Biochemist: The target is a minor capsid protein, with this sequence: MTAINLAGGPQEFAEFKFGKRHRKLYFNDELNMKLADTRLSVGKHLHALDDQKKMTELDDKPVKEQRQFLNKLYKDLRGELSIFFDDQFGEGAGDDLYRLTNKSTERMAAAFFMVVKEYDELREQRDSYIDTYYKSRKATKKK

The starting design is a 65-residue minibinder: SKYSKFFQILITVFADFVQDMIDFIKDIVENGDETGFLTGFSDEKINEFVDELEKVRDYFLSLLN

Here is the predicted structure of the unmutated complex.
């Protein structure tokens, strides 16, 4: 009778750094949910495109109000990204990334989606490894 | 009948936003930029991500037609 280690194989992680910050982000259910939460929050900003009445109303507003609307979109998006980076890289990480990218919310978003891409890649590699393992055992058993 | 002027401005802002993301990712790969953001992405993986972003950018631009 052989004990089976239910913890499974090696823990999957990726290393990310920027400025003085360096972290191993372990790809588990908790990180997956935080990535999903951030993706949903970022996606809400695209809903501005759906409000045609608001867009038409803004046509008649002074440039100052139009600029305030755009600034709010950027500020809110930066805030959502900062919540993720502070949680995963430590307090102030979002502000540091903003500064290091020359105050670019776009580049913060790119950094976030690179983390998402790496998470998806490691998950795909794990699924492939499991398939190969079972195919190998199945082929041996057949003989 | 036509899209509002601000809708067109906002769509342009979003397309430029995505283009800046593309430019940043390419810069990280080529130069290791000042952020020092290192992920070990292969050229193929980077190209796939850039292709996805280019499709998103092109979608936004298509809304202006």
């Amino acid at each position: 009778m052989t004990a089976i280690n239910l913890a499974g194989g090696p823990q999957e992680f990726a290393e990310f750094k920027f400025g003085k910050r360096h972290r191993k982000l372990y790809f588990n259910d908790e990180l997956n949910m935080k990535l999903a939460d951030t993706r949903l929050s970022v996606g809400k900003h695209l809903h501005a495109l759906d409000d045609q009445k608001k867009m038409t109303e803004l046509d008649d507003k002074p440039v100052k109000e139009q600029r305030q609307f755009l600034n709010k979109l950027y500020k809110d998006l930066r805030g959502e990204l900062s919540i993720f980076f502070d949680d995963q890289f430590g307090e102030g990480a979002g502000d540091d990334l903003y500064r290091l990218t020359n105050k670019s919310t776009e580049r913060m978003a790119a950094a976030f989606f690179m983390v998402v891409k790496e998470y998806d890649e490691l998950r795909e590699q794990r699924d492939s490894y499991i398939d190969t393992y079972y195919k190998s055992r199945k082929a041996t058993k057949k003989k | 009948s036509k899209y509002s002027k601000f809708f067109q401005i906002l769509i342009t802002v979003f397309a430029d936003f995505v283009q800046d993301m593309i430019d940043f990712i390419k810069d990280i790969v080529e130069n290791g930029d000042e952020t020092g953001f290192l992920t070990g992405f292969s050229d193929e993986k980077i190209n796939e991500f850039v292709d996805e972003l280019e499709k998103v950018r092109d979608y936004f631009l298509s809304l202006l037609n």

How does it sit?

Structural biologist: Its first helix lays Phe6, Phe7, Leu10, Phe14, Phe17, Met21 and Phe24 along the target's helices. A loop pairs its backbone with target Lys17 and Gly19, and the second helix forms salt bridges with target Lys117 and Glu118. All structures and binding effects here are computed and would need experimental confirmation.

Biochemist: With that as the reference, what does p.Phe24Asp do?

Structural biologist: It gives a large predicted loss. Phe24 rests against target Arg107 and Ala110, whereas aspartate keeps only Arg107. A negative charge near the arginine apparently cannot replace the ring's nonpolar surface.

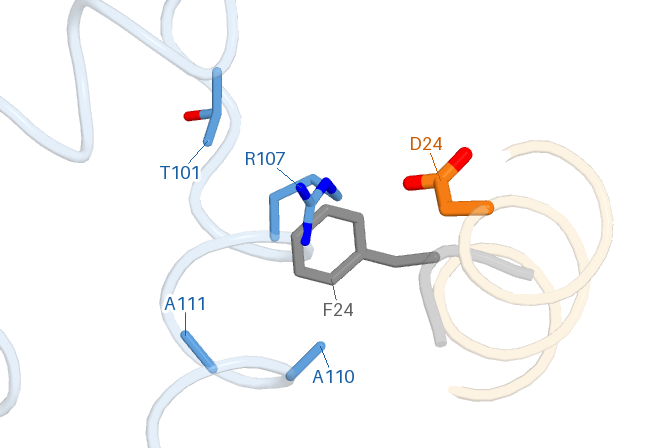
Mutation p.Phe24Asp, with the old side chain gray, the new one orange and target residues, including Arg107 and Ala110, blue. Here and below, any dashes link polar atoms that lie close in one sampled model; the text follows the consensus of the predictions, so the two can differ.

Biochemist: And p.Asp20Glu with p.Thr35Met?

Structural biologist: The pair is computed to be favorable and becomes the reference. Asp20 sits near the like charge of target Glu106; the longer glutamate still touches it but also forms a salt bridge with target Arg107. Met35 gives up threonine's backbone hydrogen bond to target Gly19 and only grazes Lys17. This trial cannot credit either mutation alone.

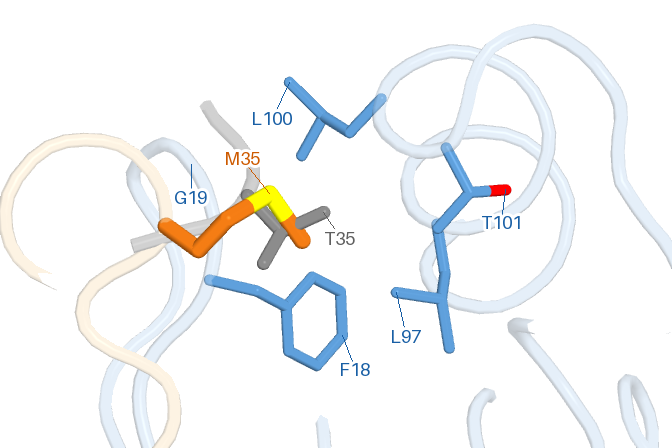
Mutation p.Thr35Met near target Gly19, Leu100 and Thr101.

Biochemist: What about p.Phe14Pro with p.Phe24Leu?

Structural biologist: Computed binding goes down sharply, and no reliable pose emerges. In the reference, Phe14 meets target Leu46 and Leu49, while Phe24 meets target Thr101, Arg107 and Ala110. Proline may disrupt the first helix, though the smaller leucine could contribute.

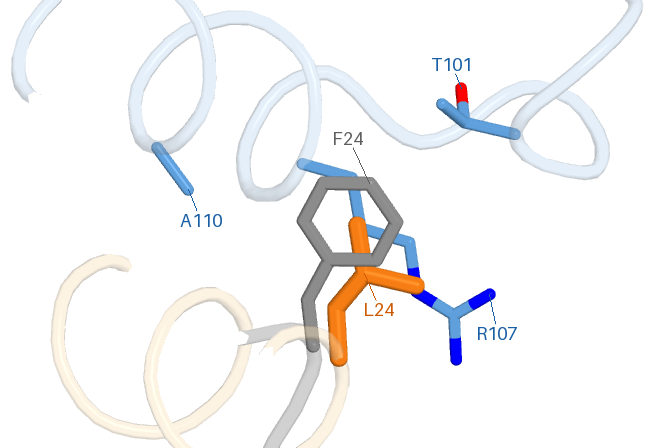
Mutation p.Phe24Leu, overlaid on the reference pose, with target Thr101, Arg107 and Ala110.

Biochemist: How does p.Met35Phe fare?

Structural biologist: It is predicted to be neutral, so Met35 stays. The ring reaches target Phe18, Leu97, Leu100 and Thr101, where methionine only brushes Lys17. The contacts don't explain why this extra packing brings nothing.

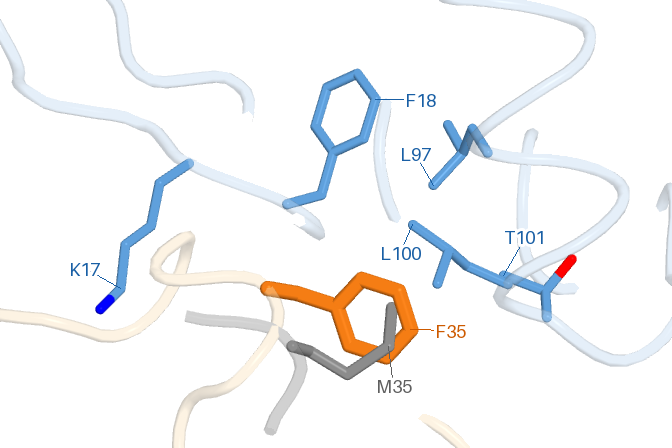
Mutation p.Met35Phe among target Phe18, Leu97, Leu100 and Thr101.

Biochemist: And p.Phe7Met, p.Met21Val, p.Ile28Lys and p.Phe37Trp together?

Structural biologist: They score far below the reference, and the binder's placement is uncertain. They alter nonpolar contacts all along the target: Phe7 on Leu49 and Met55, Met21 around Ala110, Ile28 on Met114, and Phe37 on Phe18 and Met114. No single cause can be assigned.

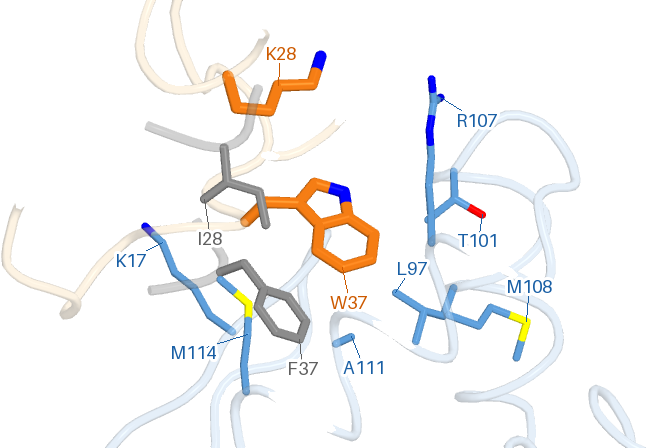
Mutations p.Phe37Trp and p.Ile28Lys with target Lys17, Leu97, Ala111 and Met114.

Biochemist: What does p.Met35Val do?

Structural biologist: Computed binding is essentially unchanged, and the reference stands. Methionine's light touch on target Lys17 gives way to no consistent contact, suggesting that this loop side chain contributes little.

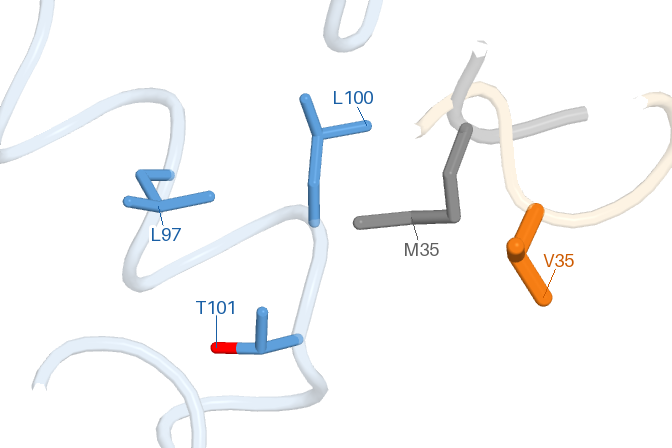
Mutation p.Met35Val with target Leu97, Leu100 and Thr101.

Biochemist: What about p.Phe17Val with p.Met21His?

Structural biologist: That is predicted to be strongly deleterious, with no dependable pose. In mid-helix, Phe17 normally lies against target Tyr74, Leu77, Thr105, Glu106 and Ala109, and Met21 continues onto target Ala110 and Phe113. Shrinking one and making the other more polar plausibly spoils that shared surface.

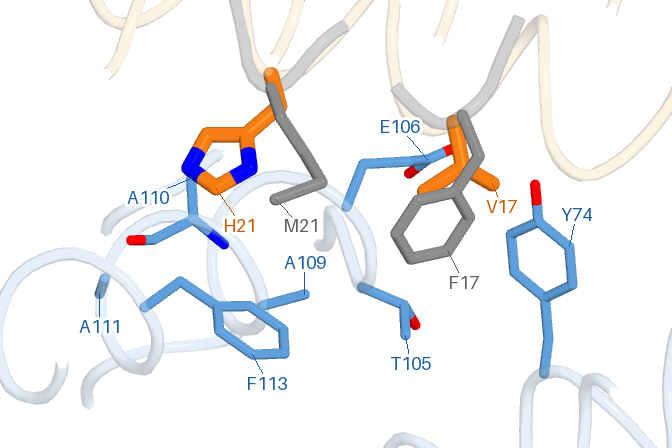
Mutations p.Phe17Val and p.Met21His, overlaid on the reference pose, with target Tyr74, Ala109 and Phe113.

Biochemist: And the trial combining p.Phe14Trp, p.Phe37Asn, p.Glu48Ile and p.Glu52Arg?

Structural biologist: It brings a large predicted loss. Trp14 keeps the old contacts and adds target Leu73 and Leu77, but Asn37 lets go of target Phe18 and Met114. The second helix also loses its salt bridges to target Lys117. Those losses may outweigh anything tryptophan offers.

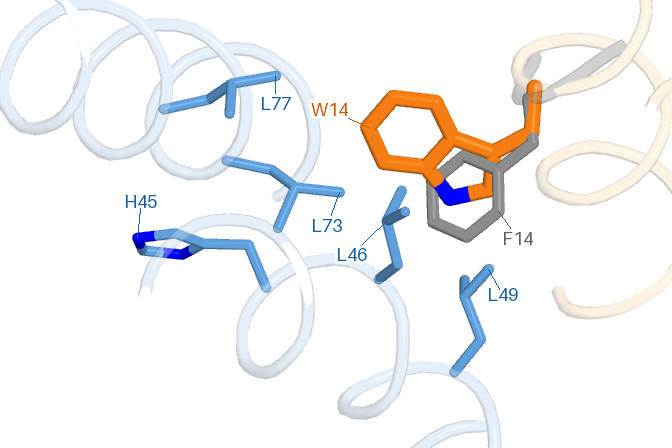
Mutation p.Phe14Trp among target Leu46, Leu49, Leu73 and Leu77.

Biochemist: How about p.Phe14His with p.Phe24Tyr?

Structural biologist: The pair is computed to be very unfavorable. His14 still touches target Leu46 and Leu49, while Tyr24 keeps target Arg107 but loses Thr101 and Ala110. Both new rings carry polar groups, which may be costly to bury without hydrogen-bond partners.

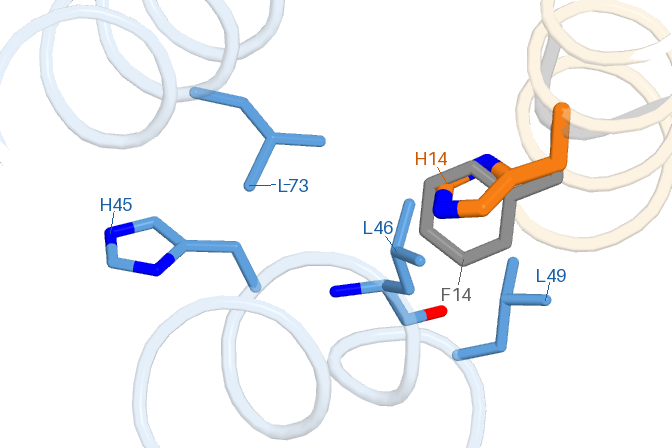
Mutation p.Phe14His beside target Leu46 and Leu49.

Biochemist: What happens with p.Phe6Trp, p.Glu20Arg, p.Leu38Ala and p.Phe41Tyr?

Structural biologist: Computed binding goes down steeply. Trp6 loses phenylalanine's contacts with target Met55 and Leu70. Arg20 switches the salt bridge from target Arg107 to Glu106, Ala38 picks up target Lys17, and Tyr41 hydrogen-bonds to the target's Met114 backbone. Binder Leu10, Ile11 and Phe60 also lose packing, so the bulkier Trp6 may unsettle that end of the interface.

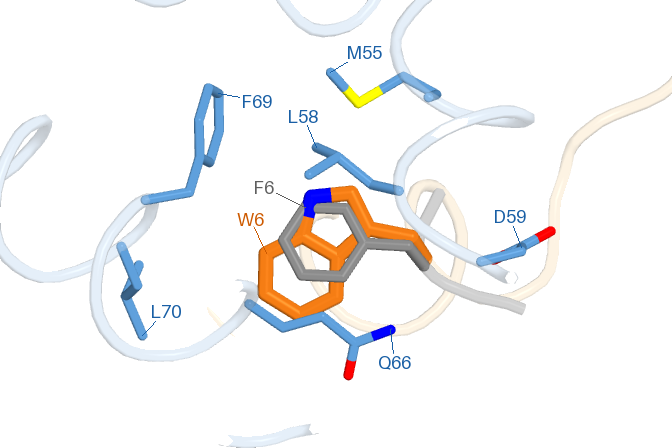
Mutation p.Phe6Trp among target Met55, Leu58, Phe69 and Leu70.

Biochemist: And p.Glu20Lys alone?

Structural biologist: It scores about level with the reference, so Glu20 stays. Lysine still lies against target Glu106 but lacks the salt bridge to Arg107. That bridge therefore seems dispensable, a reason not to credit it with the earlier predicted gain.

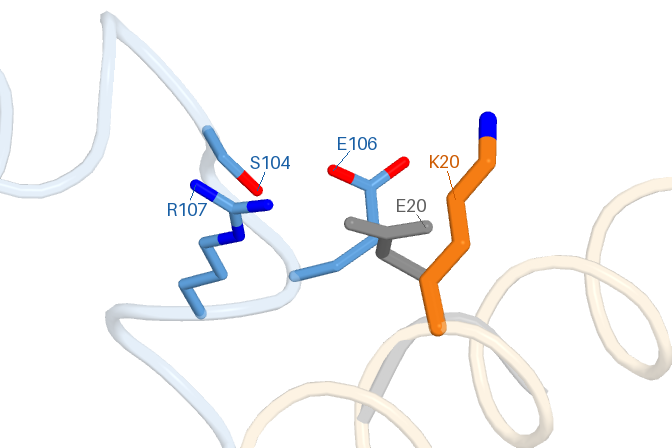
Mutation p.Glu20Lys near target Glu106 and Arg107.

Biochemist: What about p.Phe17Met with p.Phe41Ser?

Structural biologist: They give a large predicted loss. Met17 keeps target Tyr74 and Glu106 but loses Leu77, Thr105 and Ala109. In the loop, Ser41 exchanges packing against target Met114 and Glu118 for a hydrogen bond to Glu118. The loss of broad aromatic surfaces is a likely cause.

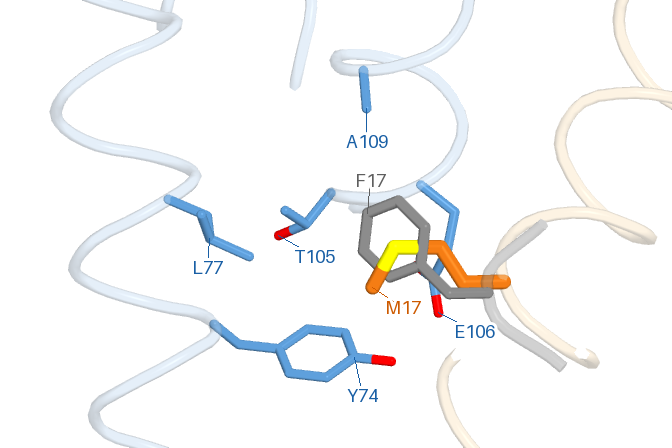
Mutation p.Phe17Met with target Tyr74, Leu77 and Ala109.

Biochemist: How does p.Met21Tyr fare?

Structural biologist: It is predicted to be highly deleterious, and the binder cannot be placed reliably. Methionine fits against target Glu106, Ala109, Ala110 and Phe113. Alanines let helices approach closely, perhaps leaving no room for a rigid ring.

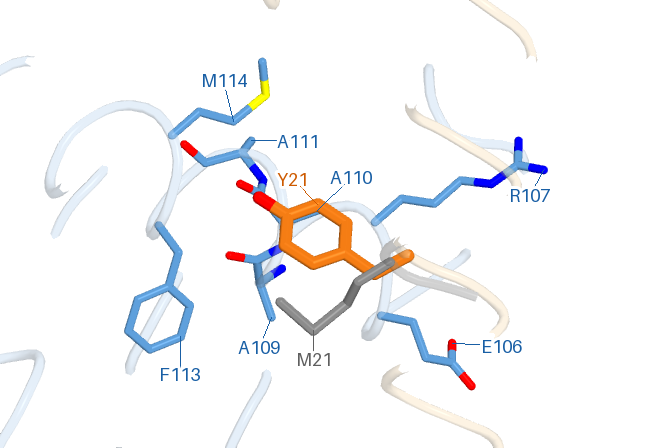
Mutation p.Met21Tyr, overlaid on the reference pose, with target Ala109, Ala110 and Phe113.

Biochemist: And p.Met21Ile?

Structural biologist: It also scores far below the reference. Isoleucine retains target Ala110 and Phe113 but not Glu106 or Ala109, and binder Phe6 and Leu10 lose packing farther along the helix. Hydrophobicity alone seems insufficient; methionine's flexible, unbranched shape probably matters.

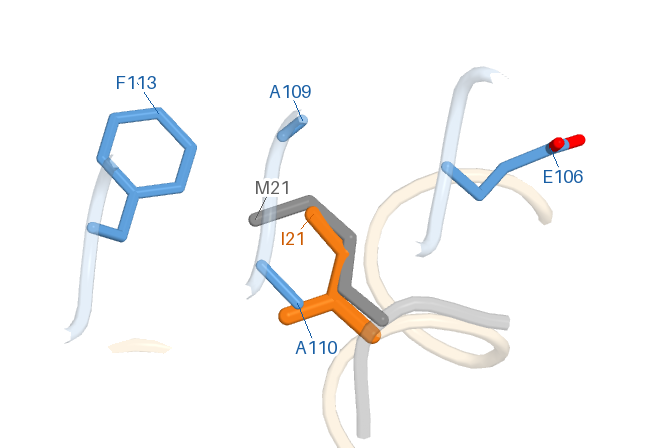
Mutation p.Met21Ile with target Glu106, Ala109, Ala110 and Phe113.

Biochemist: What does p.Phe7Arg do?

Structural biologist: Computed binding goes up, and this becomes the reference. Phe7 rests on target Leu49 and Met55; arginine keeps the Met55 contact and hydrogen-bonds to Leu49's backbone. Its long stem can supply nonpolar packing while its tip finds a polar partner, which may explain the benefit. Binder Ser4 also gains a hydrogen bond to target Asp59.

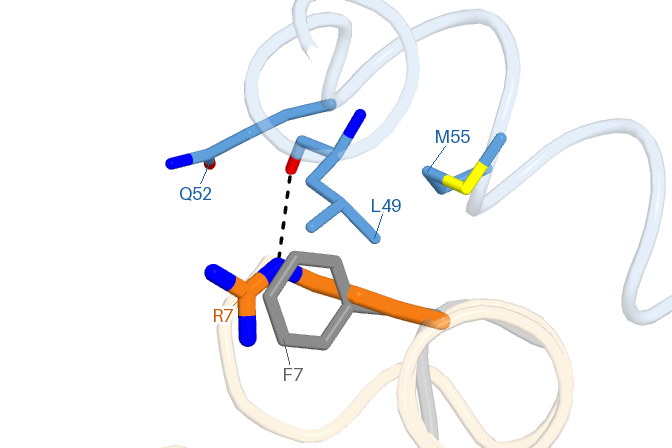
Mutation p.Phe7Arg beside target Leu49, Gln52 and Met55.

Biochemist: How about p.Met21Gly with p.Phe37Ile?

Structural biologist: That is computed to be unfavorable. Gly21 hardly reaches target Glu106 and Ala110, and Ile37 keeps target Phe18 while losing Leu97 and Ala111. A new salt bridge from binder Asp27 to target Arg107 apparently fails to compensate for the missing bulk.

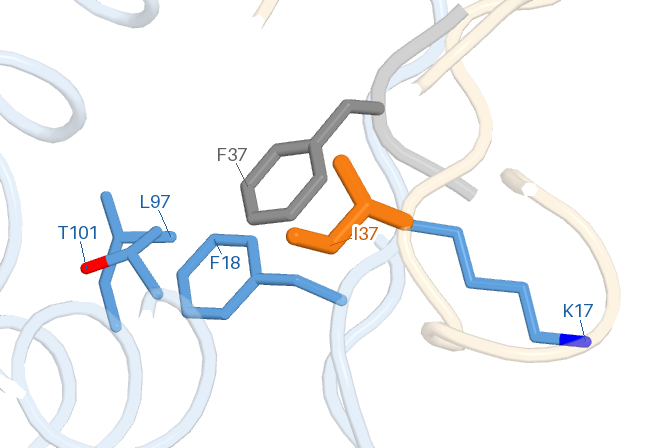
Mutation p.Phe37Ile, with the old binder overlaid on the new pose, near target Phe18 and Leu97.

Biochemist: And p.Ile25Leu, p.Met35Thr, p.Leu38Phe and p.Gly40Ala together?

Structural biologist: They give a predicted gain, and all enter the reference. Position 25 shifts from target Met114 to Ala110. Phe38 covers target Ala110 and Ala111 as well as leucine's partner, Met114, and Ala40 reaches target Phe16. Thr35 moves a backbone hydrogen bond from target Phe18 to Gly19, while binder Phe37 gains one to target Lys17. The loop appears better seated, but no mutation is isolated.

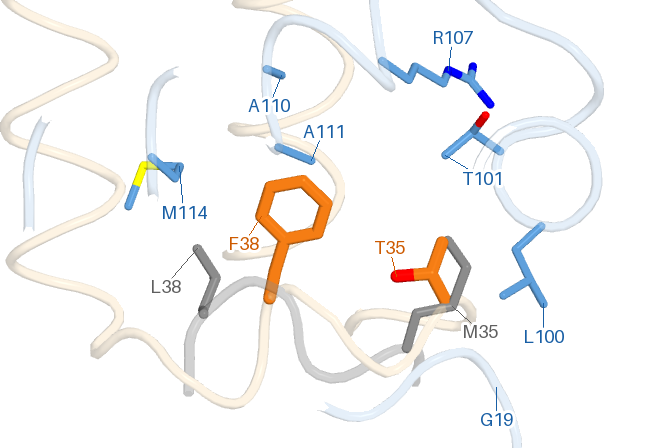
Mutations p.Met35Thr and p.Leu38Phe with target Gly19, Leu100, Ala111 and Met114.

Biochemist: What about p.Phe14Asn, p.Glu20Trp, p.Leu25Ile and p.Phe41His?

Structural biologist: The set is predicted to be strongly deleterious. Asn14 trades packing among target leucines for hydrogen bonds to Tyr74 and the Leu46 backbone. His41 hydrogen-bonds to target Glu118 but loses Phe16 and Val115. Trp20 lacks the salt bridge to target Arg107, and Ile25 only skims target Ala110. The new polar bonds seem poor compensation for the lost packing.

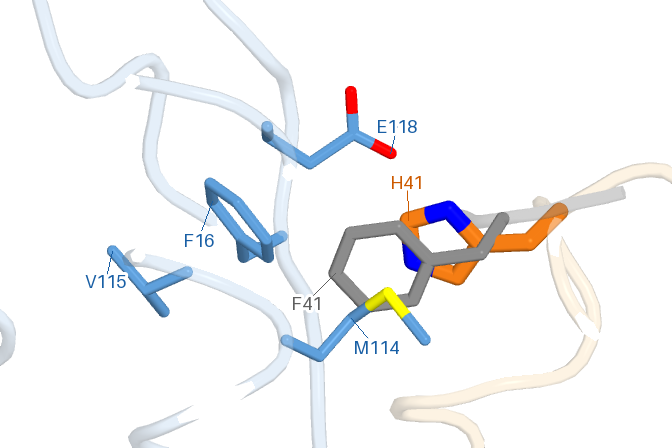
Mutation p.Phe41His among target Phe16, Met114, Val115 and Glu118.

Biochemist: Which design comes out best overall?

Structural biologist: The one carrying p.Phe7Arg, p.Asp20Glu, p.Ile25Leu, p.Leu38Phe and p.Gly40Ala, with position 35 back at threonine. It scores far above the start, and its interface is confidently predicted.

Its sequence is: SKYSKFRQILITVFADFVQEMIDFLKDIVENGDETGFFTAFSDEKINEFVDELEKVRDYFLSLLN

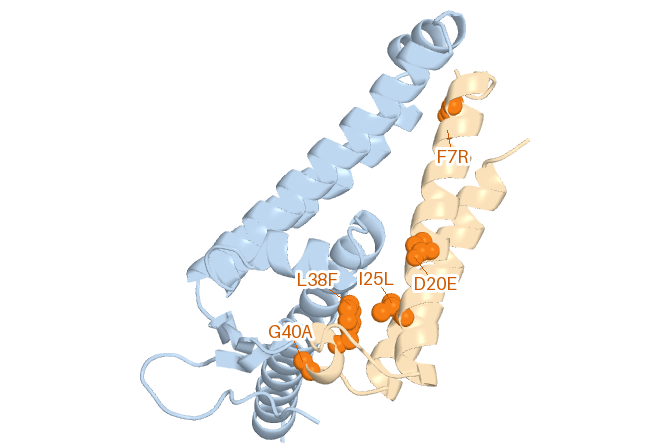
The final complex, with the target pale blue, the binder pale orange and side chains that differ from the start as orange spheres.

Biochemist: So what does this target want from a binder?

Structural biologist: The predictions favor a nonpolar helical face built on binder Phe6, Phe14, Phe17, Met21 and Phe24. The evidence is most direct for Phe24 and for flexible Met21 against the target's alanines; the others change only in combinations. At position 7, they favor arginine, which can both pack and reach the target backbone.

In the binder's loop, they favor aromatic Phe37, Phe38 and Phe41, along with backbone pairing to target Lys17 and Gly19. The best design also keeps Glu48 and Glu52 opposite target Lys117. Binder position 20 accepts glutamate or lysine, and position 35 tolerates varied side chains.

They disfavor branched, aromatic or tiny residues at 21, and combinations that put proline or polar groups at 14 or shrink the rings at 17, 37 or 41. An added hydrogen bond looks most useful where nonpolar packing survives alongside it.